Side-chain changes in a minibinder against a bacterial nuclear transport factor 2 family protein

Target, a bacterial nuclear transport factor 2 family protein: MEQNEIIETSKNYPLAFKSMDVSLIDVFFAKNATKTGFMYNYESGSWMDISTVEITEIKNWVTDYNKSDIMPDSEAKVEILDQQDRIAVVKVEMDWAPNRKGCDYLFLVKEDTWLIDKILWQSIL

Starting binder, a 90-residue helical minibinder: MDEIERSFYAQALKSILVAAVKARHNGKMKKKDNEEASDVLVELIRNIDSYTAEEIKEKIERIFEAAPNEDVRNEFKRVYLEVKEEYFPN

In silico complex, binder last:
């Protein structure tokens, strides 16, 4: 039950982007959640500086991310790396576009239910 | 509501929301119908302590009744019952 909820919560992160549905961010993310990470710029051939975005900006990205159907039909790979009574760490690997893979470490907290509180991520070359 | 009942309704509401999102994404539910159901679900999830169990159950039943077709309605009911069985097995 607990592990199943953690896995399903984590799957809703890429599902939100694929479906362009901000309601999944509203209900599966903690109020002050952030996403921090390193994007690879394929045009310049270099890593961008580390960046942090807050829940409002995450929702802005979700709104139209997949409007051109860039996300493949592949499923996310979701693996619980560690679980305690009130926190969990989940590794999510997903194809965000053709030939654009990402690895996201999701840090979950348990309030009434398990919520995503922090994402630490990078592009995978 | 006691803590177990609250956890059940929180999970049930979230499972129905996910089913609605998938239904819209897969073309089984039009955007307008999806937004109406989602708005109610998000309100209930975010403000669960403001509602009684009876109020939440009634709103869930109205979402089932308002489902645009039998496939969507049956999927909403299926995910609800799956959560209910997990929390309150017979």
């Amino acid at each position: 039950m607990e592990q199943n909820e953690i896995i399903e919560t984590s799957k809703n992160y890429p599902l939100a982007f694929k479906s362009m549905d901000v309601s999944l961010i509203d209900v599966f993310f903690a109020k002050n959640a952030t996403k921090t990470g390193f994007m690879y710029n394929y045009e310049s051939g270099s890593w961008m500086d580390i960046s942090t975005v807050e829940i409002t900006e995450i929702k802005n990205w979700v709104t139209d991310y997949n409007k051109s159907d860039i996300m493949p039909d592949s499923e996310a790979k979701v693996e619980i790396l560690d679980q305690q009574d009130r926190i969990a760490v989940v590794k999510v690997e997903m194809d965000w576009a053709p030939n654009r893979k990402g690895c996201d470490y999701l840090f979950l907290v348990k309030e009434d239910t398990w919520l995503i509180d922090k994402i630490l991520w990078q592009s995978i070359l | 509501m006691d803590e177990i009942e609250r956890s059940f309704y929180a999970q049930a509401l979230k499972s129905i929301l996910v089913a609605a999102v998938k239904a819209r994404h897969n073309g089984k539910m039009k955007k307008k119908d999806n937004e109406e159901a989602s708005d109610v679900l998000v309100e209930l999830i975010r403000n669960i302590d403001s509602y009684t169990a009876e109020e939440i159950k009634e709103k869930i039943e109205r979402i089932f009744e308002a489902a645009p077709n039998e496939d969507v309605r049956n999927e909403f009911k299926r995910v609800y019952l799956e959560v209910k069985e997990e929390y309150f097995p017979n």

The site on the target combined a hydrophobic patch (L15, L24, V27, F28) with acidic residues (E5, D21, D26, D112) and polar ones such as N12, S19 and T113. The binder engaged it mainly through helix 1, while helix 2 met target S23, D26 and V27 and helix 4 reached target M1.

All structures and effects on binding described here were computed, not measured. Each mutant was built on the best design so far, the incumbent, and compared with it.

1. R24L, in helix 1, gave a poorer predicted binder than the starting design. The arginine had formed a salt bridge with target D21 and a hydrogen bond to the backbone of target S19. Leucine could do neither and found no stable partner, which probably explained the loss. The starting design remained the incumbent.

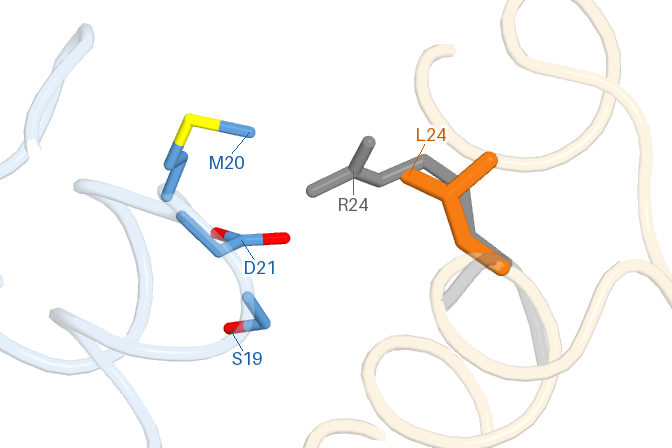
Binder R24L beside target S19, M20 and D21, with the old side chain in gray, the new one in orange and target residues in blue. In every panel, a dashed line is a polar contact in that particular model; the description keeps to bonds found in a majority of the models.

2. Q11M in helix 1 and E86I in helix 4 left the score about level and were not kept. Methionine lay against target E5 and T113 as glutamine had, and isoleucine took over the contact with target M1. Binder R46 lost its salt bridge to target D26. More hydrophobic side chains thus met the same partners with no net benefit.

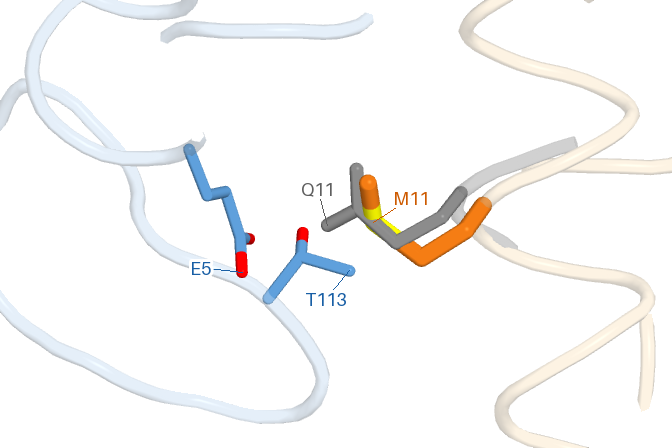
Binder Q11M with target E5 and T113.

3. K14E in helix 1 with R46K in helix 2 was inferior by the score. Glutamate still touched target V27 and F28 and bonded to target T113, but it lost the lysine's hydrogen bond to the V27 backbone and put negative charge near target E5. Binder K46 only grazed target D26, where arginine had made a salt bridge. Either mutation could have been responsible.

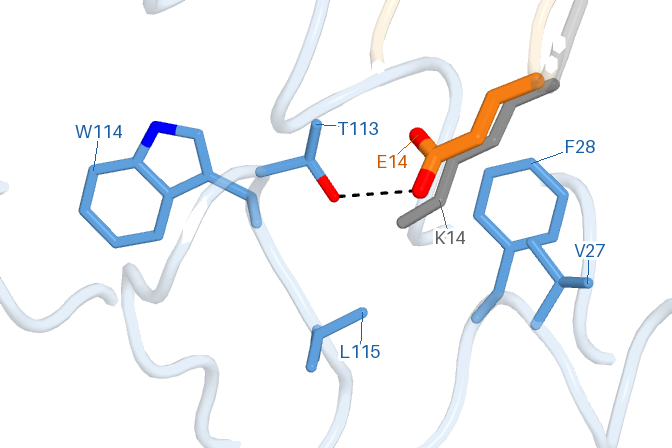
Binder K14E among target V27, F28, T113, W114 and L115.

4. Q11R and R24K, both in helix 1, produced a far better predicted binder, which became the incumbent. R11 stayed against target E5 and T113 and added a salt bridge to E5. K24 kept the bridge to target D21 but not the bond to the target S19 backbone. Binder R6 also settled against target D112, and binder S7 bonded to that residue's backbone. Extra positive charge plausibly suited this acidic region, although neither mutation was tested alone.

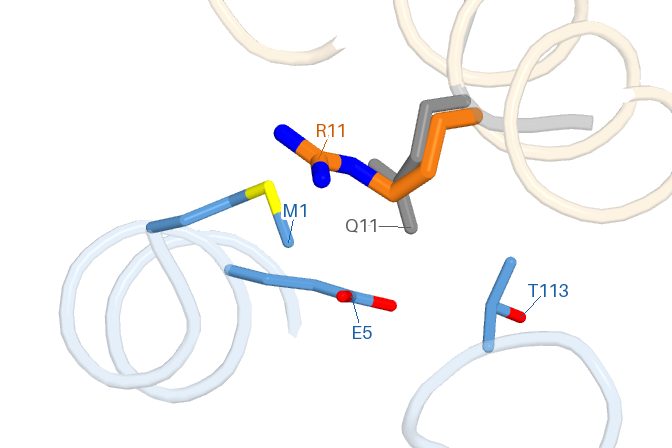
Binder Q11R near target M1, E5 and T113.

5. R11Q with L17M, in helix 1, was far less likely to bind, by the model. Glutamine offered target E5 a hydrogen bond in place of the salt bridge, while methionine covered target S23, L24 and V27 as leucine had. Binder S7 lost its bond to target D112, and binder V42 left target V27. The lost charge may have mattered, but so may the longer, more flexible side chain at position 17.

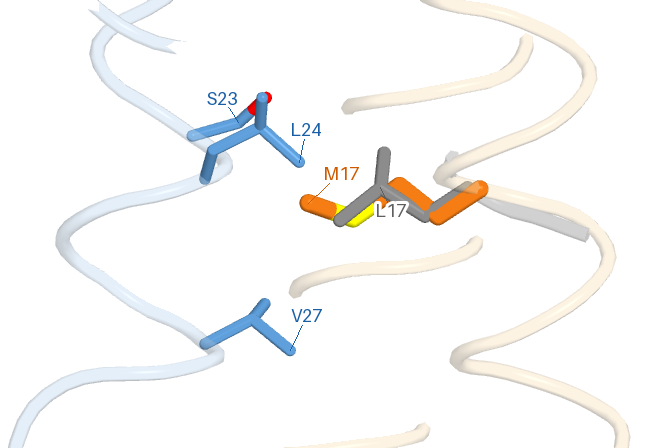
Binder L17M with target S23, L24 and V27.

6. R11T and H25D, in helix 1, scored about the same as the incumbent, which stayed. Threonine hardly reached target E5 and T113, so the salt bridge disappeared. Histidine had rested on target K18, whereas aspartate hydrogen-bonded to target S19, and binder K24 regained its bond to the S19 backbone. Binder K22 left target L15, and binder D49 came near the like-charged target D112. Gains and losses may have cancelled, or the bridge may have been dispensable.

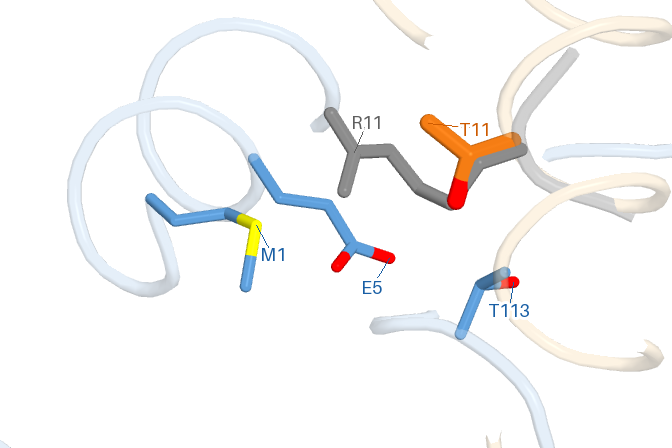
Binder R11T near target M1, E5 and T113.

7. V18T, in helix 1, was superior by the score and was carried forward. Valine had contacted target F28, while threonine sat against target N12 and hydrogen-bonded to it. Threonine has nearly the shape of valine but carries a hydroxyl, so it probably helped by engaging a polar neighbour without adding bulk. Binder R11 also moved its salt bridge from target E5 to E8 and lost contact with target T113.

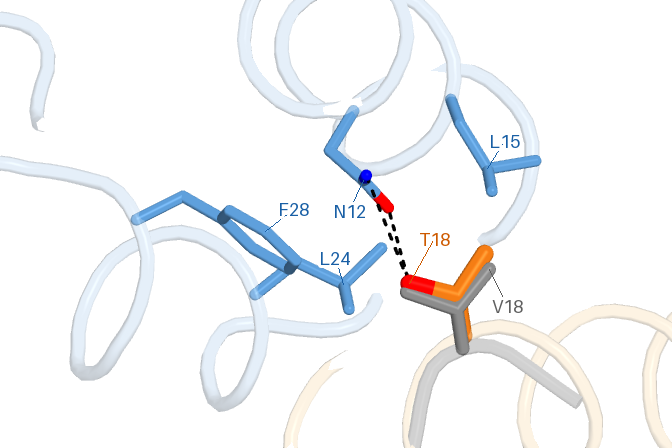
Binder V18T among target N12, L15, L24 and F28.

8. V21K in helix 1 and N34R in helix 2 made a far poorer predicted binder. The model could not place this mutant reliably, so there were no new contacts to interpret. The valine had rested against target D21 and L24, while the asparagine had only brushed D21. A long, charged side chain in the valine's space was a plausible cause, but the arginine could not be excluded.

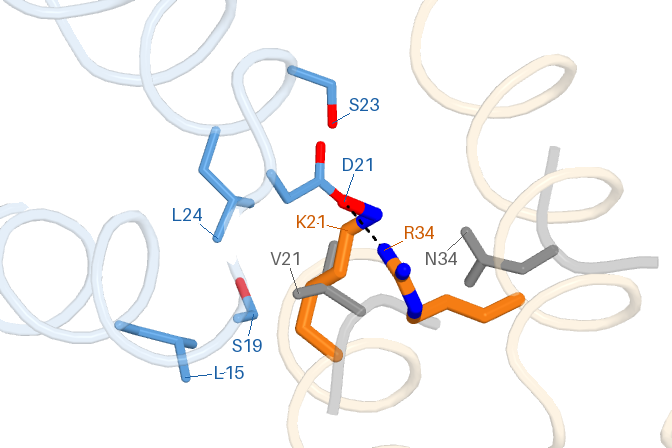
Binder V21K and N34R with target L15, S19, D21, S23 and L24.

9. With V42D in helix 2 and E86Q in helix 4, the design was less likely to bind, by the model. Aspartate made only glancing contact with target S23 and V27, giving up valine's hydrophobic fit against V27. Glutamine stayed on target M1 but lacked the glutamate's hydrogen bond to target N4. Binder R6 and S7 also lost contacts with target D112, as did binder L17 with target S23, suggesting a wider loosening.

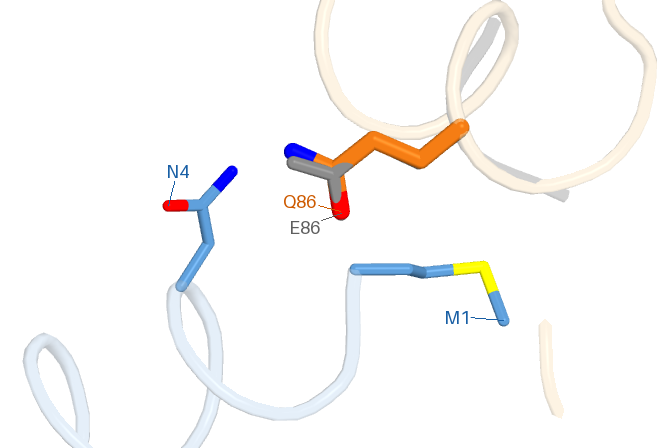
Binder E86Q beside target M1 and N4.

10. L17V, in helix 1, made little difference to the score and was not retained. The shorter valine scarcely reached target S23, L24 and V27, which leucine had covered, and binder K14 gained contact with target T113. Close packing at position 17 apparently contributed less than its location on the hydrophobic patch suggested.

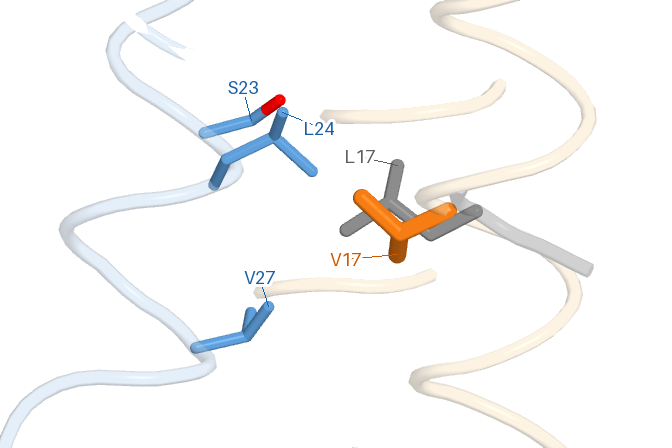
Binder L17V facing target S23, L24 and V27.

11. S7H in helix 1 with I45L in helix 2 scored on a par with the incumbent and did not replace it. Histidine preserved the bond to the target D112 backbone, bonded to target E5 and leaned on target T113. Leucine met target V27 as isoleucine had, and binder S15 gained a hydrogen bond to target E8. The contacts did not explain why this richer network brought no gain.

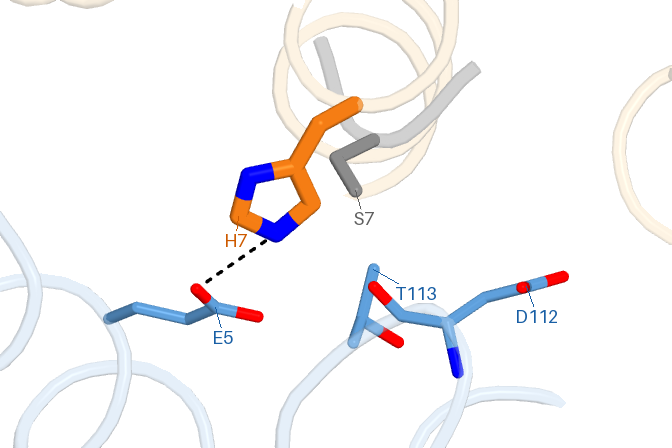
Binder S7H with target E5, D112 and T113.

12. S7Y and K14I, in helix 1, were far inferior by the score, and no trustworthy bound arrangement emerged. Serine had bonded to the target D112 backbone, and lysine to target T113 and the target V27 backbone. Isoleucine has no side-chain donor to replace the lysine's, and tyrosine needs much more room than serine, so either could have disrupted the fit.

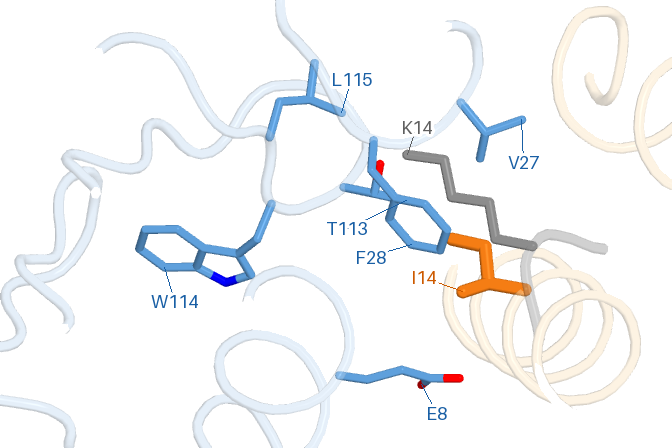
Binder K14I among target E8, V27, F28, T113, W114 and L115.

13. R11S in helix 1 and E86D in helix 4 gave a comparable predicted binder, and the incumbent stood. Serine gave up the contact with target E5 and the salt bridge to target E8, merely skimming target T113. Aspartate held on to target M1 but lost the bond to target N4. These polar contacts therefore seemed to add little in this design.

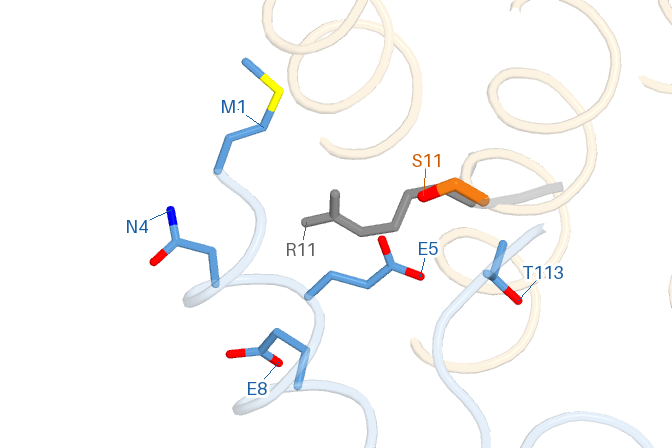
Binder R11S near target M1, N4, E5, E8 and T113.

14. K14V in helix 1 with R46K in helix 2 yielded a poorer predicted binder. Valine maintained contact with target V27 and F28 but could not hydrogen-bond to the V27 backbone or target T113. Binder K46 lay against target D26, as arginine had. Binder R6 and S7 lost contacts with target D112, although binder R11 gained a bridge to target E5 and binder V21 reached target L15. The missing bonds at position 14 were the likelier cause, though they were not isolated.

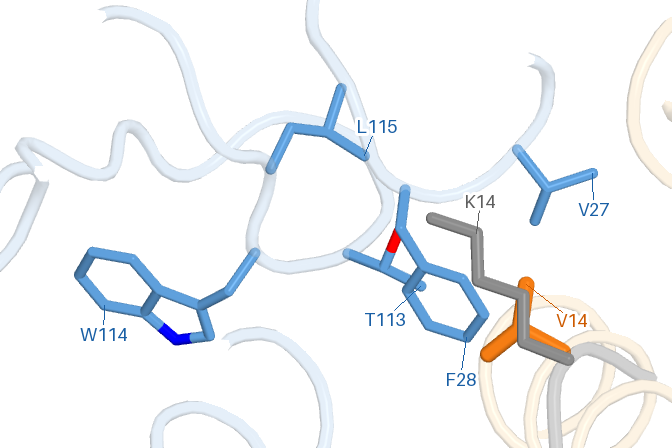
Binder K14V with target V27, F28, T113, W114 and L115.

15. A10I in helix 1 and I45V in helix 2 made the design more likely to bind, by the model, and both entered the incumbent. Alanine had barely reached target T113, whereas isoleucine lay against both T113 and D112. Valine preserved the contact with target V27. Binder K14 gained a bond to the target W114 backbone, binder R11 bridged to target E5 and binder V21 met target L15, while binder H25 left target S19. Filling the space beside the target loop was a reasonable explanation, but the smaller residue at 45 may also have helped the helices settle.

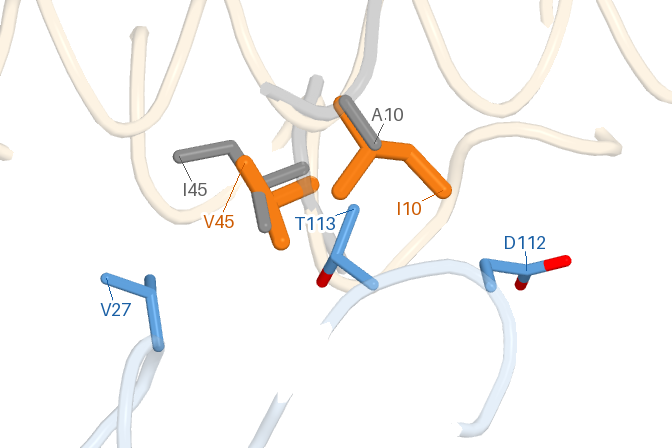
Binder A10I and I45V with target V27, D112 and T113.

16. V21M, in helix 1, was inferior to the incumbent by the score. Methionine still touched target D21 and L24 but lost target L15. Binder K24 lost its bond to the target S19 backbone, and binder V42 came away from target V27. Since both side chains are hydrophobic, shape probably mattered here, with the compact valine letting its neighbours sit closer.

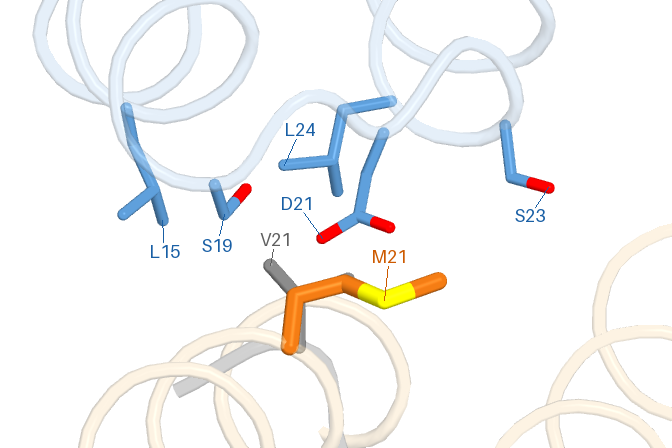
Binder V21M among target L15, S19, D21, S23 and L24.

17. K14Y in helix 1 and V45W in helix 2 resulted in a far poorer predicted binder. Tyrosine bonded to target T9 and contacted target F28 and T113, but the lysine's hydrogen bonds to T113 and the backbones of target V27 and W114 were gone. Tryptophan remained on target V27, while binder V42 lost that contact and binder S7 lost its bond to target D112. The bulky rings may have crowded the interface as well.

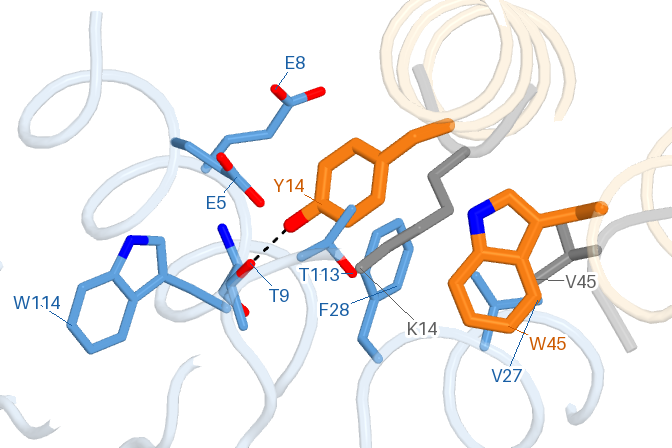
Binder K14Y and V45W with target E5, E8, T9, V27, F28, T113 and W114.

18. I10S with R11P, in helix 1, was far inferior by the score. Serine made only faint contact with target D112 and T113, and proline touched T113 instead of pairing with target E5. Binder S7 and K14 lost their bonds to the backbones of target D112 and W114, respectively, and other contacts shifted farther along the interface. Proline lacks the backbone NH used in helical hydrogen bonding, so distortion may have compounded the lost packing.

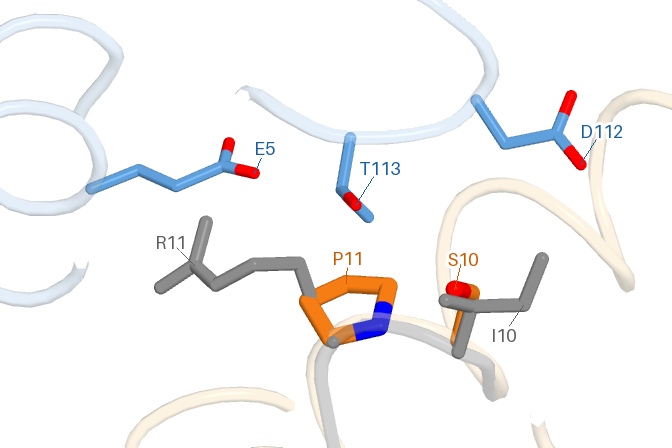
Binder R11P and I10S beside target E5, D112 and T113.

19. K14E in helix 1 and R46V in helix 2 left the design far less likely to bind, by the model. Glutamate retained contact with target V27 and F28 and a bond to target T113, but could not donate to the backbones of target V27 and W114. Valine made no lasting contact where arginine had bridged to target D26, and binder K24 lost its bond to target S19. Removing positive charge from both positions probably also suited the acidic site poorly.

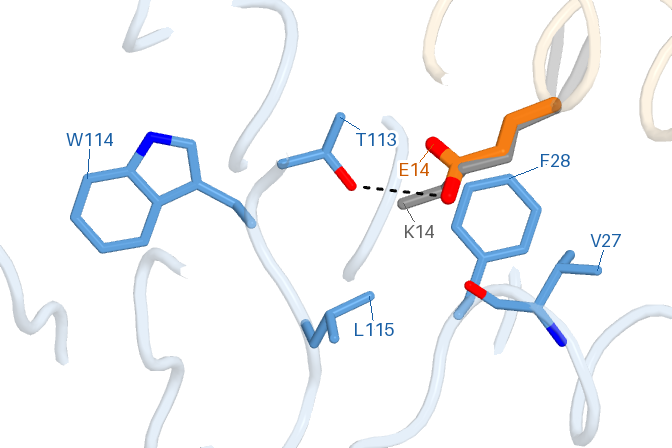
Binder K14E beside target V27, F28, T113, W114 and L115.

The best design overall was mutant 15, which carried A10I, Q11R, V18T, R24K and I45V. It was a far better predicted binder than the start, with a confidently modelled interface.

Its sequence: MDEIERSFYIRALKSILTAAVKAKHNGKMKKKDNEEASDVLVELVRNIDSYTAEEIKEKIERIFEAAPNEDVRNEFKRVYLEVKEEYFPN

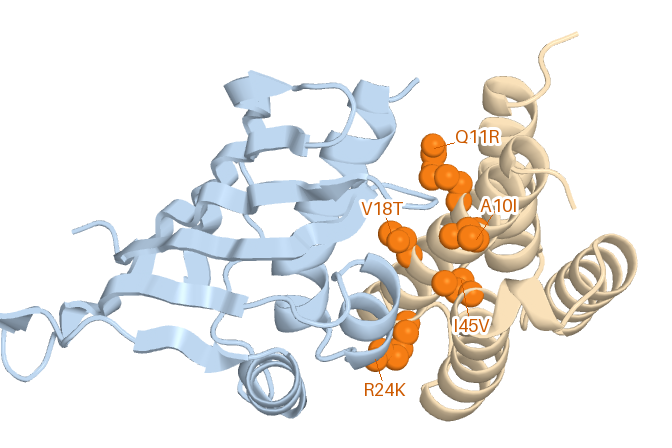
The whole final complex, with the target in pale blue, the binder in pale orange and the side chains that differ from the start as orange spheres.

The predictions favored an interface carried by binder helix 1. Lysine suited position 14, where its carbon chain lay on target V27 and F28 and its tip bonded to target T113 and nearby backbone. Every mutant that replaced it fared worse, though each had a second mutation. Single mutations gave clearer support for threonine at 18 beside target N12, compact valine at 21 against target L15 and L24, and a positive residue at 24 opposite target D21.

Paired mutations suggested isoleucine at binder position 10 against the target D112–T113 loop, modest aliphatic residues at 42 and 45 over target V27, and arginine at 46 near target D26. Arginine at 11 was part of a large gain, but mutants with threonine or serine there held level, so it did not appear essential. Binder position 17 tolerated valine, and 86 showed no clear preference.

The changes to avoid, by these predictions, were acidic, branched or aromatic replacements at binder position 14, longer side chains at 21 and leucine in place of the positive residue at 24. Aspartate at 42, tryptophan at 45 and proline within helix 1 were also suspect, although each was seen only alongside another mutation.